# Changing a minibinder against the HTH-type transcriptional regulator UlaR

Target, UlaR from Gammaproteobacteria: MMRRYGLRVRLRSWSTPGESIVINCGSTAFLLGQELCGKPVQIITNYLPLANYLIDQEHDSVIIMGGQYNRSHSITLSPQGSENSLYAGHWMFTSGKGLTAEGLYKTDMLTAMAEQKMLNVVGKLAVLVDSSKVGERAGMLFSQAGQIDLVITGKQADEAILKQLEDQGVKVIRV

Starting binder: HPDEETRRERAEEVEEIMDMIVEIMKDMPKGDARIVLLIVRASMKAAGREEGGFSAEEIAEELERRFEEFARN

Computed backbone of the complex, before any changes:
């Protein structure tokens, strides 16, 4: 679809070097990868459908996290934390199935465990939670509120819970 | 093509979201602002597909246009 793509027109908007983001599995994670594709950002992922998409689109900077293939989630799972010393992400994006003043909850243990290994090497954490799940606990506590920099949720989310998170320094965007 | 009320409602939603993004980004590097915008766009597109609701994709595209204009100025 690119017609009048002048490099000059885009340089100031998209030429910020050194940005990186960790994206794991999920349908919203894939949409985020699509939004980032073609931009000067490094994408770090263990989600093979996203990795394949980025390769097909010739995205410049892709780090594919390796490990044992898991068919049900189409991800790789690393048995050890060697990734902690090799990768440094500015952001990590994930979604969850529950959010309280304590933090984000996840129900899928395999993906949650893989993602937790990256929490120590990313600068900021953005989380997406459906508005109906704000105020709920589900599964395991994936990340404490103090580890979350940004929450994105719907306009109908429980305002009291969001206020408690904001009081802890969490930024909230309601869409 | 949308009528005037629909256009007005869309513009108001874009302004509200941009205001939230600008407020959050006051203490962030420019690269973070771009990432936050793209995360918001992806989240809105996902919500629009789930709900089948009002033009989340259209609002997301307008946010991109507004961000590019903002970054240029």
């Amino acid at each position: 679809m690119m017609r009048r793509y002048g490099l000059r027109v885009r340089l100031r908007s998209w030429s910020t070097p050194g940005e990186s983001i960790v994206i794991n599995c999920g349908s919203t994670a894939f949409l985020l990868g699509q939004e980032l594709c073609g931009k000067p950002v490094q994408i770090i992922t263990n989600y093979l459908p996203l990795a394949n998409y980025l390769i097909d689109q010739e995205h410049d900077s892709v780090i594919i996290m390796g490990g044992q293939y898991n068919r049900s989630h189409s991800i790789t799972l690393s048995p050890q934390g060697s990734e902690n010393s090799l990768y440094a992400g500015h952001w990590m994006f994930t979604s969850g199935k529950g959010l309280t003043a304590e933090g984000l909850y996840k129900t899928d243990m395999l993906t949650a465990m893989a993602e937790q290994k990256m929490l120590n090497v990313v600068g900021k954490l953005a989380v997406l939670v459906d508005s109906s799940k704000v105020g709920e606990r589900a599964g395991m506590l994936f990340s404490q509120a103090g580890q979350i920099d940004l929450v994105i949720t719907g306009k109908q989310a429980d305002e009291a819970i969001l206020k408690q998170l904001e009081d802890q320094g969490v930024k909230v965007i309601r869409v | 093509h949308p009528d005037e009320e629909t256009r007005r409602e869309r513009a108001e939603e874009v302004e509200e979201i941009m205001d939230m993004i600008v407020e959050i980004m006051k203490d962030m590097p420019k690269g973070d602002a771009r990432i936050v915008l793209l995360i918001v766009r992806a989240s809105m597109k996902a919500a629009g597909r789930e709900e089948g609701g009002f033009s989340a994709e259209e609002i997301a595209e307008e946010l991109e246009r507004r961000f590019e204009e903002f970054a240029r100025n």

All structures and binding effects described here were computed, and none were measured.

## Step 1: M28V and D32V

The binder's loop residue M28 grazed target K124. D32, in helix 2, formed a salt bridge with K124 and packed against and hydrogen-bonded to target W91, though it lay near the like-charged E19. Introducing M28V and D32V was predicted to lower binding sharply.

No reliable pose emerged. Valine cannot make aspartate's polar bonds, but either change could have been responsible.

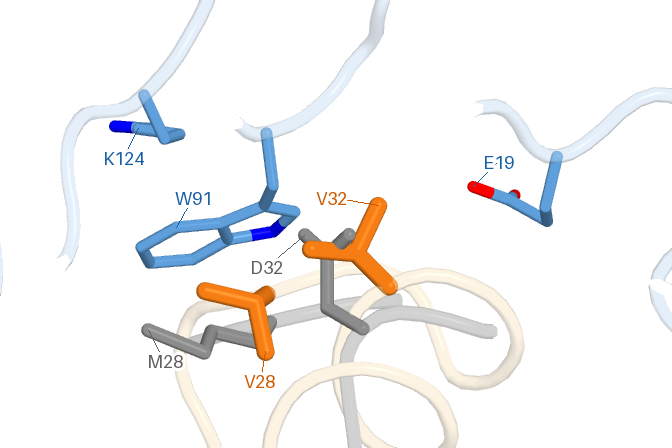
M28V and D32V near target E19, W91 and K124, with old side chains gray, new ones orange and target residues blue. The close-ups each come from a single predicted structure, whose polar contacts are dashed; the description keeps to bonds found in a majority of the models.

## Step 2: R34E

R34, in the binder's helix 2, rested against target W14. With R34E, the modelled interface was about as good as that of the running best, still the starting design.

The glutamate only brushed target K39, while binder E13 gained a salt bridge to target K155 and binder D32 met target H90. The W14 contact seemed dispensable.

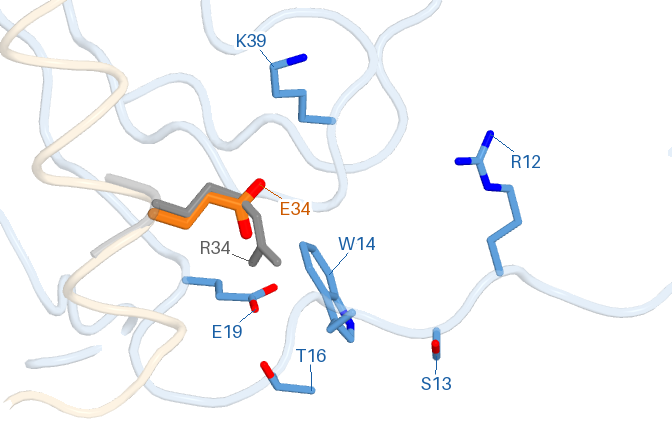
R34E with target W14, E19, K39 and nearby residues.

## Step 3: S43A

Binder S43, in helix 2, packed against target L128. The predicted affinity conferred by S43A roughly equalled that of the running best.

Alanine kept the contact, suggesting that the hydroxyl added little.

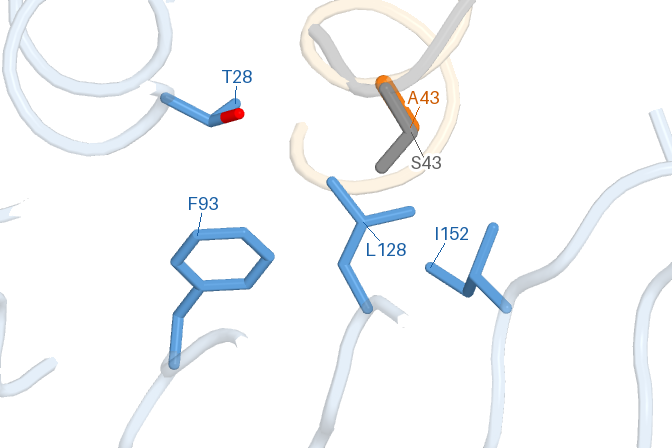
S43A with target T28, F93, L128 and I152.

## Step 4: L38Q

Binder L38, in helix 2, touched target W14, L36 and K39. Relative to the running best, L38Q improved predicted binding and was carried forward.

Glutamine kept L36 and K39 but left W14. Elsewhere, binder E13 paired with target K155, and binder R41 stopped packing on target E35. A polar amide may suit the charged K39 better than leucine does.

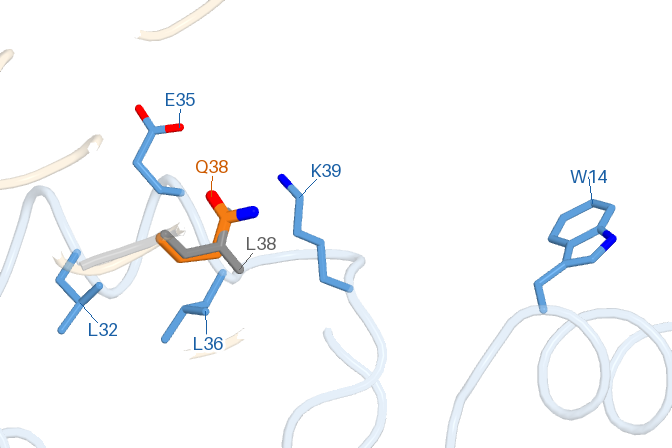
L38Q with target W14, L32, E35, L36 and K39.

## Step 5: R41D

R41, in the binder's helix 2, formed a salt bridge with target E35 while lying near the positive K39. Introduced into the binder, R41D gave a severely compromised predicted affinity.

The aspartate held no steady contact, and the pose shifted. Binder R34 and S43 gained packing, but A42 and A46 lost target L31 and T28. Repulsion from E35 was a plausible cause.

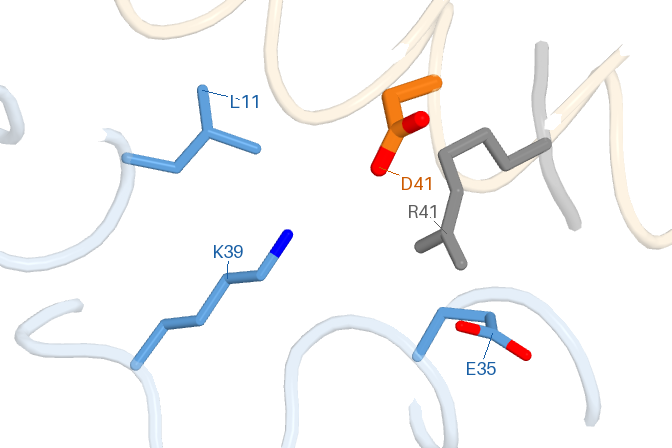
R41D with target L11, E35 and K39.

## Step 6: V36K

Binder V36, in helix 2, nestled against target W91 and L150. With V36K, computed binding deteriorated greatly versus the running best.

The variant found no dependable pose. A long, charged lysine probably fitted poorly against these hydrophobic residues, particularly with target K124 nearby.

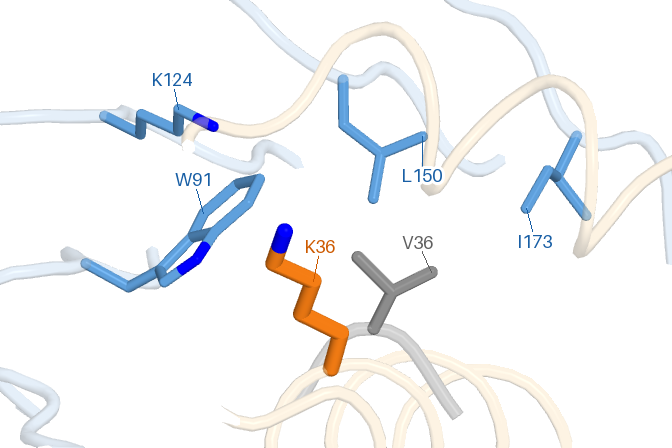
V36K, laid onto the earlier design's pose, with target W91, K124, L150 and I173.

## Step 7: I17M

I17, in the binder's helix 1, only skimmed target R174 and V175. Introducing I17M was predicted to raise binding, and it joined L38Q in the running best.

Methionine packed against V175, probably helped by its longer, flexible side chain. Binder I21, M28 and D32 also gained packing on target I173, K171 and K124, respectively, although binder E13 lost its salt bridge and S43 loosened from target L128.

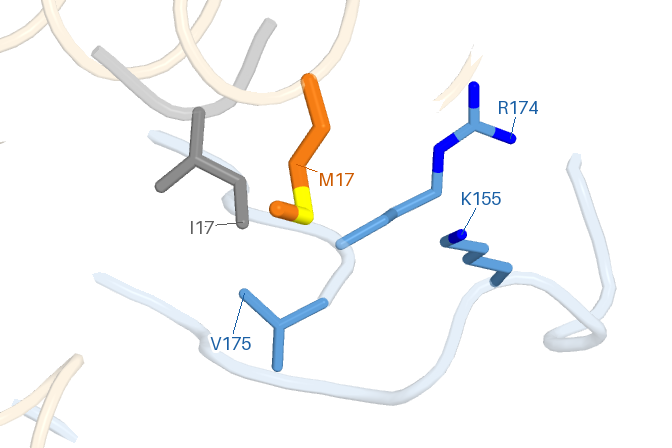
I17M with target K155, R174 and V175.

## Step 8: D32L

Binder D32 now hydrogen-bonded to target H90 and W91, packed on W91 and K124, and paired with the charge of K124. The modelled interface for D32L was far worse than that of the running best.

As in step 1, the binder could not be placed with confidence. This time D32 had changed alone, suggesting that its polar bonds anchored helix 2 in a way that leucine, despite its similar shape, could not.

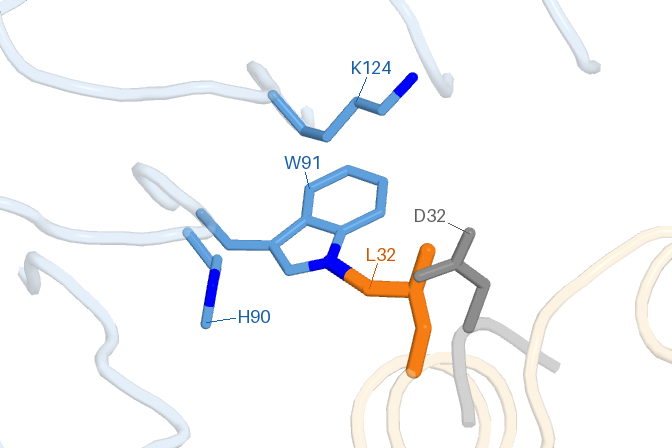
D32L with target H90, W91 and K124.

## Step 9: I21T

Binder I21, in helix 1, lay against target I173. The affinity expected from I21T about matched that of the running best, so I21 stayed.

Threonine still touched I173, though binder M20 no longer did. A smaller branched side chain apparently sufficed.

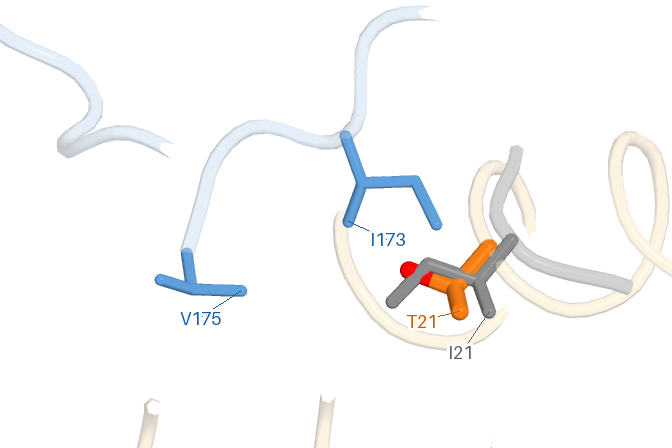
I21T with target I173 and V175.

## Step 10: I35M and S43A

In the binder's helix 2, I35 packed on target W91, and S43 lightly touched target T28, L128 and I152. Together, I35M and S43A did essentially nothing to predicted binding and were not kept.

Methionine reached target I21, L36 and V41 as well as W91, while alanine grazed L128 and I152. Touching more residues did not in itself make a better design.

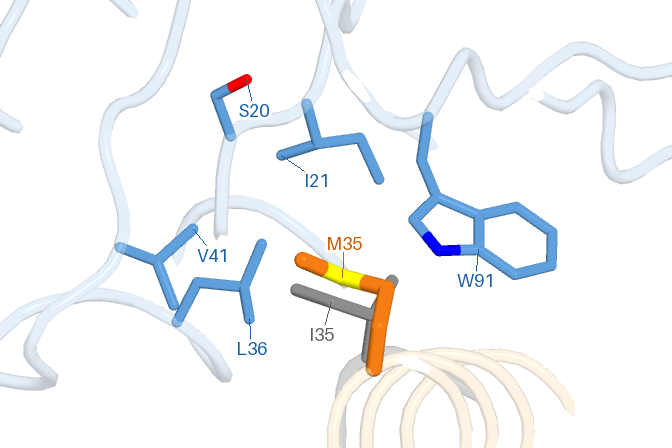
I35M with target S20, I21, L36, V41 and W91.

## Step 11: I24T and R41G

Binder I24, in helix 1, packed on target K171 and I173, while binder R41 packed and formed a salt bridge with target E35. With I24T and R41G introduced, predicted affinity was roughly conserved, and the running best stood.

Threonine retained only I173, and glycine made no lasting contact. Binder S43 regained target L128, while binder M20 lost I173 and D27 lost a salt bridge to K171. Since the R41 salt bridge could be spared here, the setback in step 5 probably reflected the added negative charge.

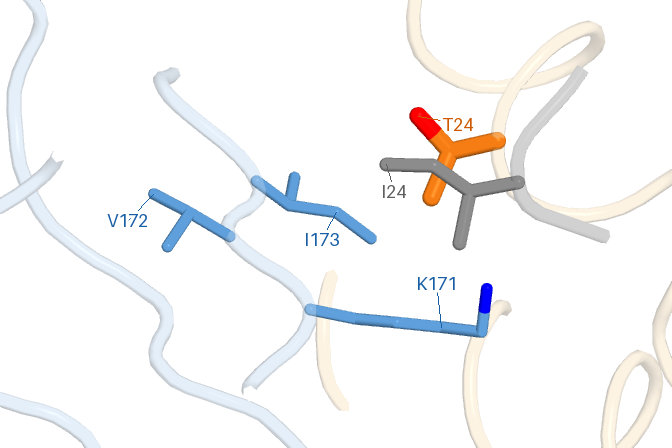
I24T with target K171, V172 and I173.

## Step 12: M28I

M28, in the loop before the binder's helix 2, leaned on target K171. With M28I, modelled binding fell far below that of the running best.

Isoleucine still touched K171, so the contacts did not explain the drop. Like the valine in step 1, it branches close to the backbone, which this loop may tolerate poorly.

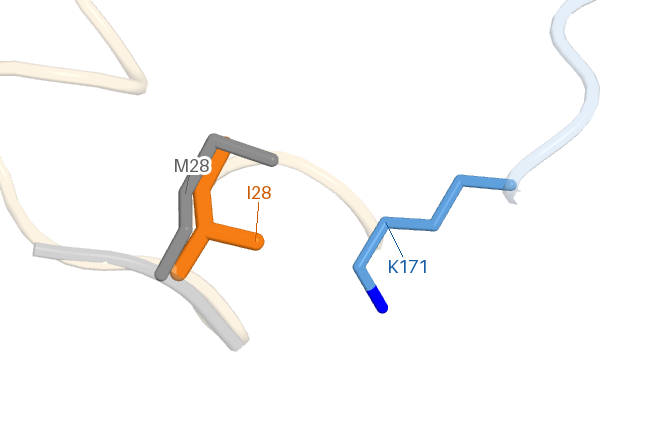
M28I with target K171.

## Step 13: K45R

Binder K45, in helix 2, packed against target E35 and formed a salt bridge with it. Introducing K45R was predicted to leave binding intact, and lysine was retained.

Arginine made the same contacts, while binder M20 slipped off target I173. Either positive side chain seemed to serve.

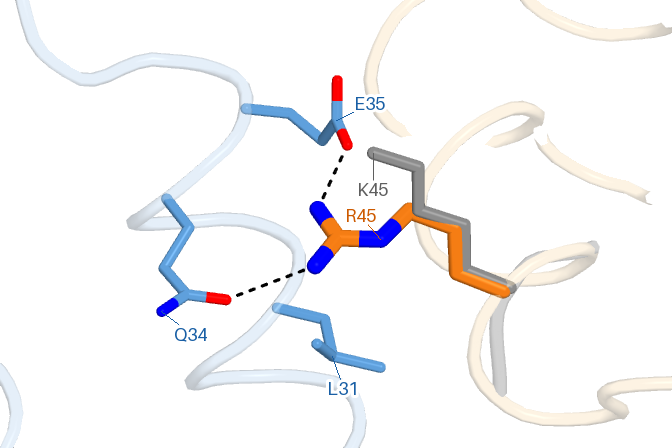
K45R with target L31, Q34 and E35.

## Step 14: M44I and A47R

Toward the end of the binder's helix 2, M44 packed on target V175, and A47 had no steady partner. The modelled interface for M44I with A47R was better than that of the running best, and both were carried forward.

Isoleucine kept the V175 contact, while arginine packed on V175 and hydrogen-bonded to its backbone. Binder E51 and E64 gained salt bridges to target K155 and K39, whereas binder M20 and R41 lost some packing. The new bonds may have secured the helix end, but neither change was tested alone.

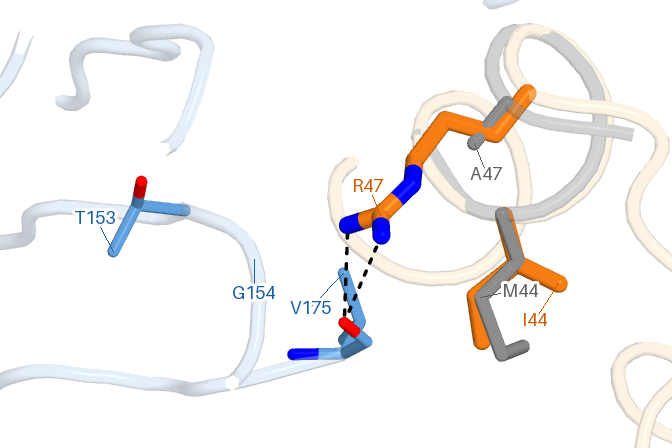
M44I and A47R with target T153, G154 and V175.

## Step 15: G31R and R41A

G31, at the start of the binder's helix 2, just reached target H90, and binder R41 still paired with target E35. The predicted affinity conferred by G31R with R41A trailed that of the running best by a wide margin.

The new arginine packed on target E19 and H90 and hydrogen-bonded to H90, while alanine scarcely reached E35. Binder I24, I35 and I39 picked up contacts, but I39 lost target I21, and binder A42 and A46 lost target L31 and T28, as in step 5. Bulk at position 31 may have tilted the helix, although R41A could also have contributed.

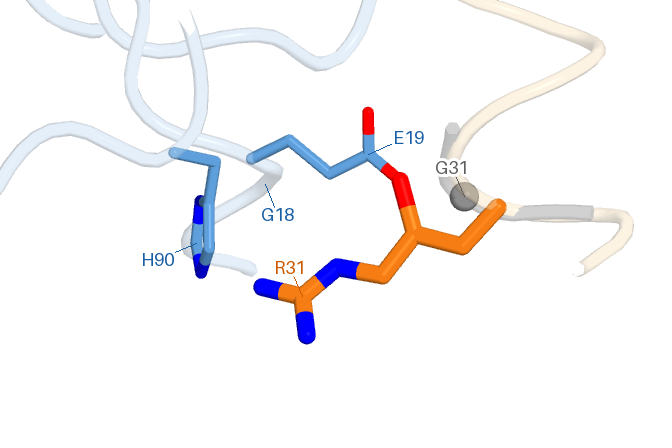
G31R with target G18, E19 and H90.

## The best design

The design from step 14, carrying I17M, L38Q, M44I and A47R, was the best overall. It had a confidently modelled interface and was predicted to bind far better than the start.

Final binder: HPDEETRRERAEEVEEMMDMIVEIMKDMPKGDARIVLQIVRASIKARGREEGGFSAEEIAEELERRFEEFARN

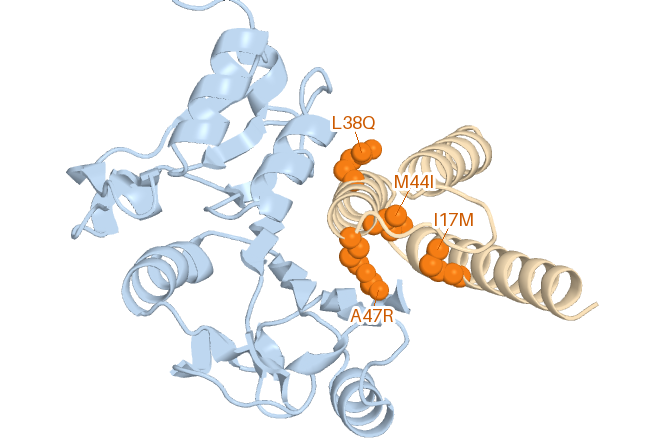
The final complex, with the target pale blue, the binder pale orange and side chains that differ from the start as orange spheres.

## What the target wants

The predictions favored a hydrophobic face on the binder's helix 2, with I35 and V36 against target W91, I39 against target L32, F93 and I152, and V40 against target I173. Small binder residues A42 and A46 sat against the target helix bearing T28 and L31. Binder M17, I21, I24 and I44 covered target I173 and V175, with some room for threonine at 21 and 24.

Around this core, the models favored aspartate at binder position 32 for target H90, W91 and K124, and glutamine at 38, which hydrogen-bonded to target K39 in the final design. Lysine or arginine suited position 45, facing target E35. Arginine at 47, together with I44, suited target V175.

The predictions argued against a hydrophobic replacement for binder D32, lysine at 36, aspartate at 41, isoleucine in place of M28, and G31R combined with R41A.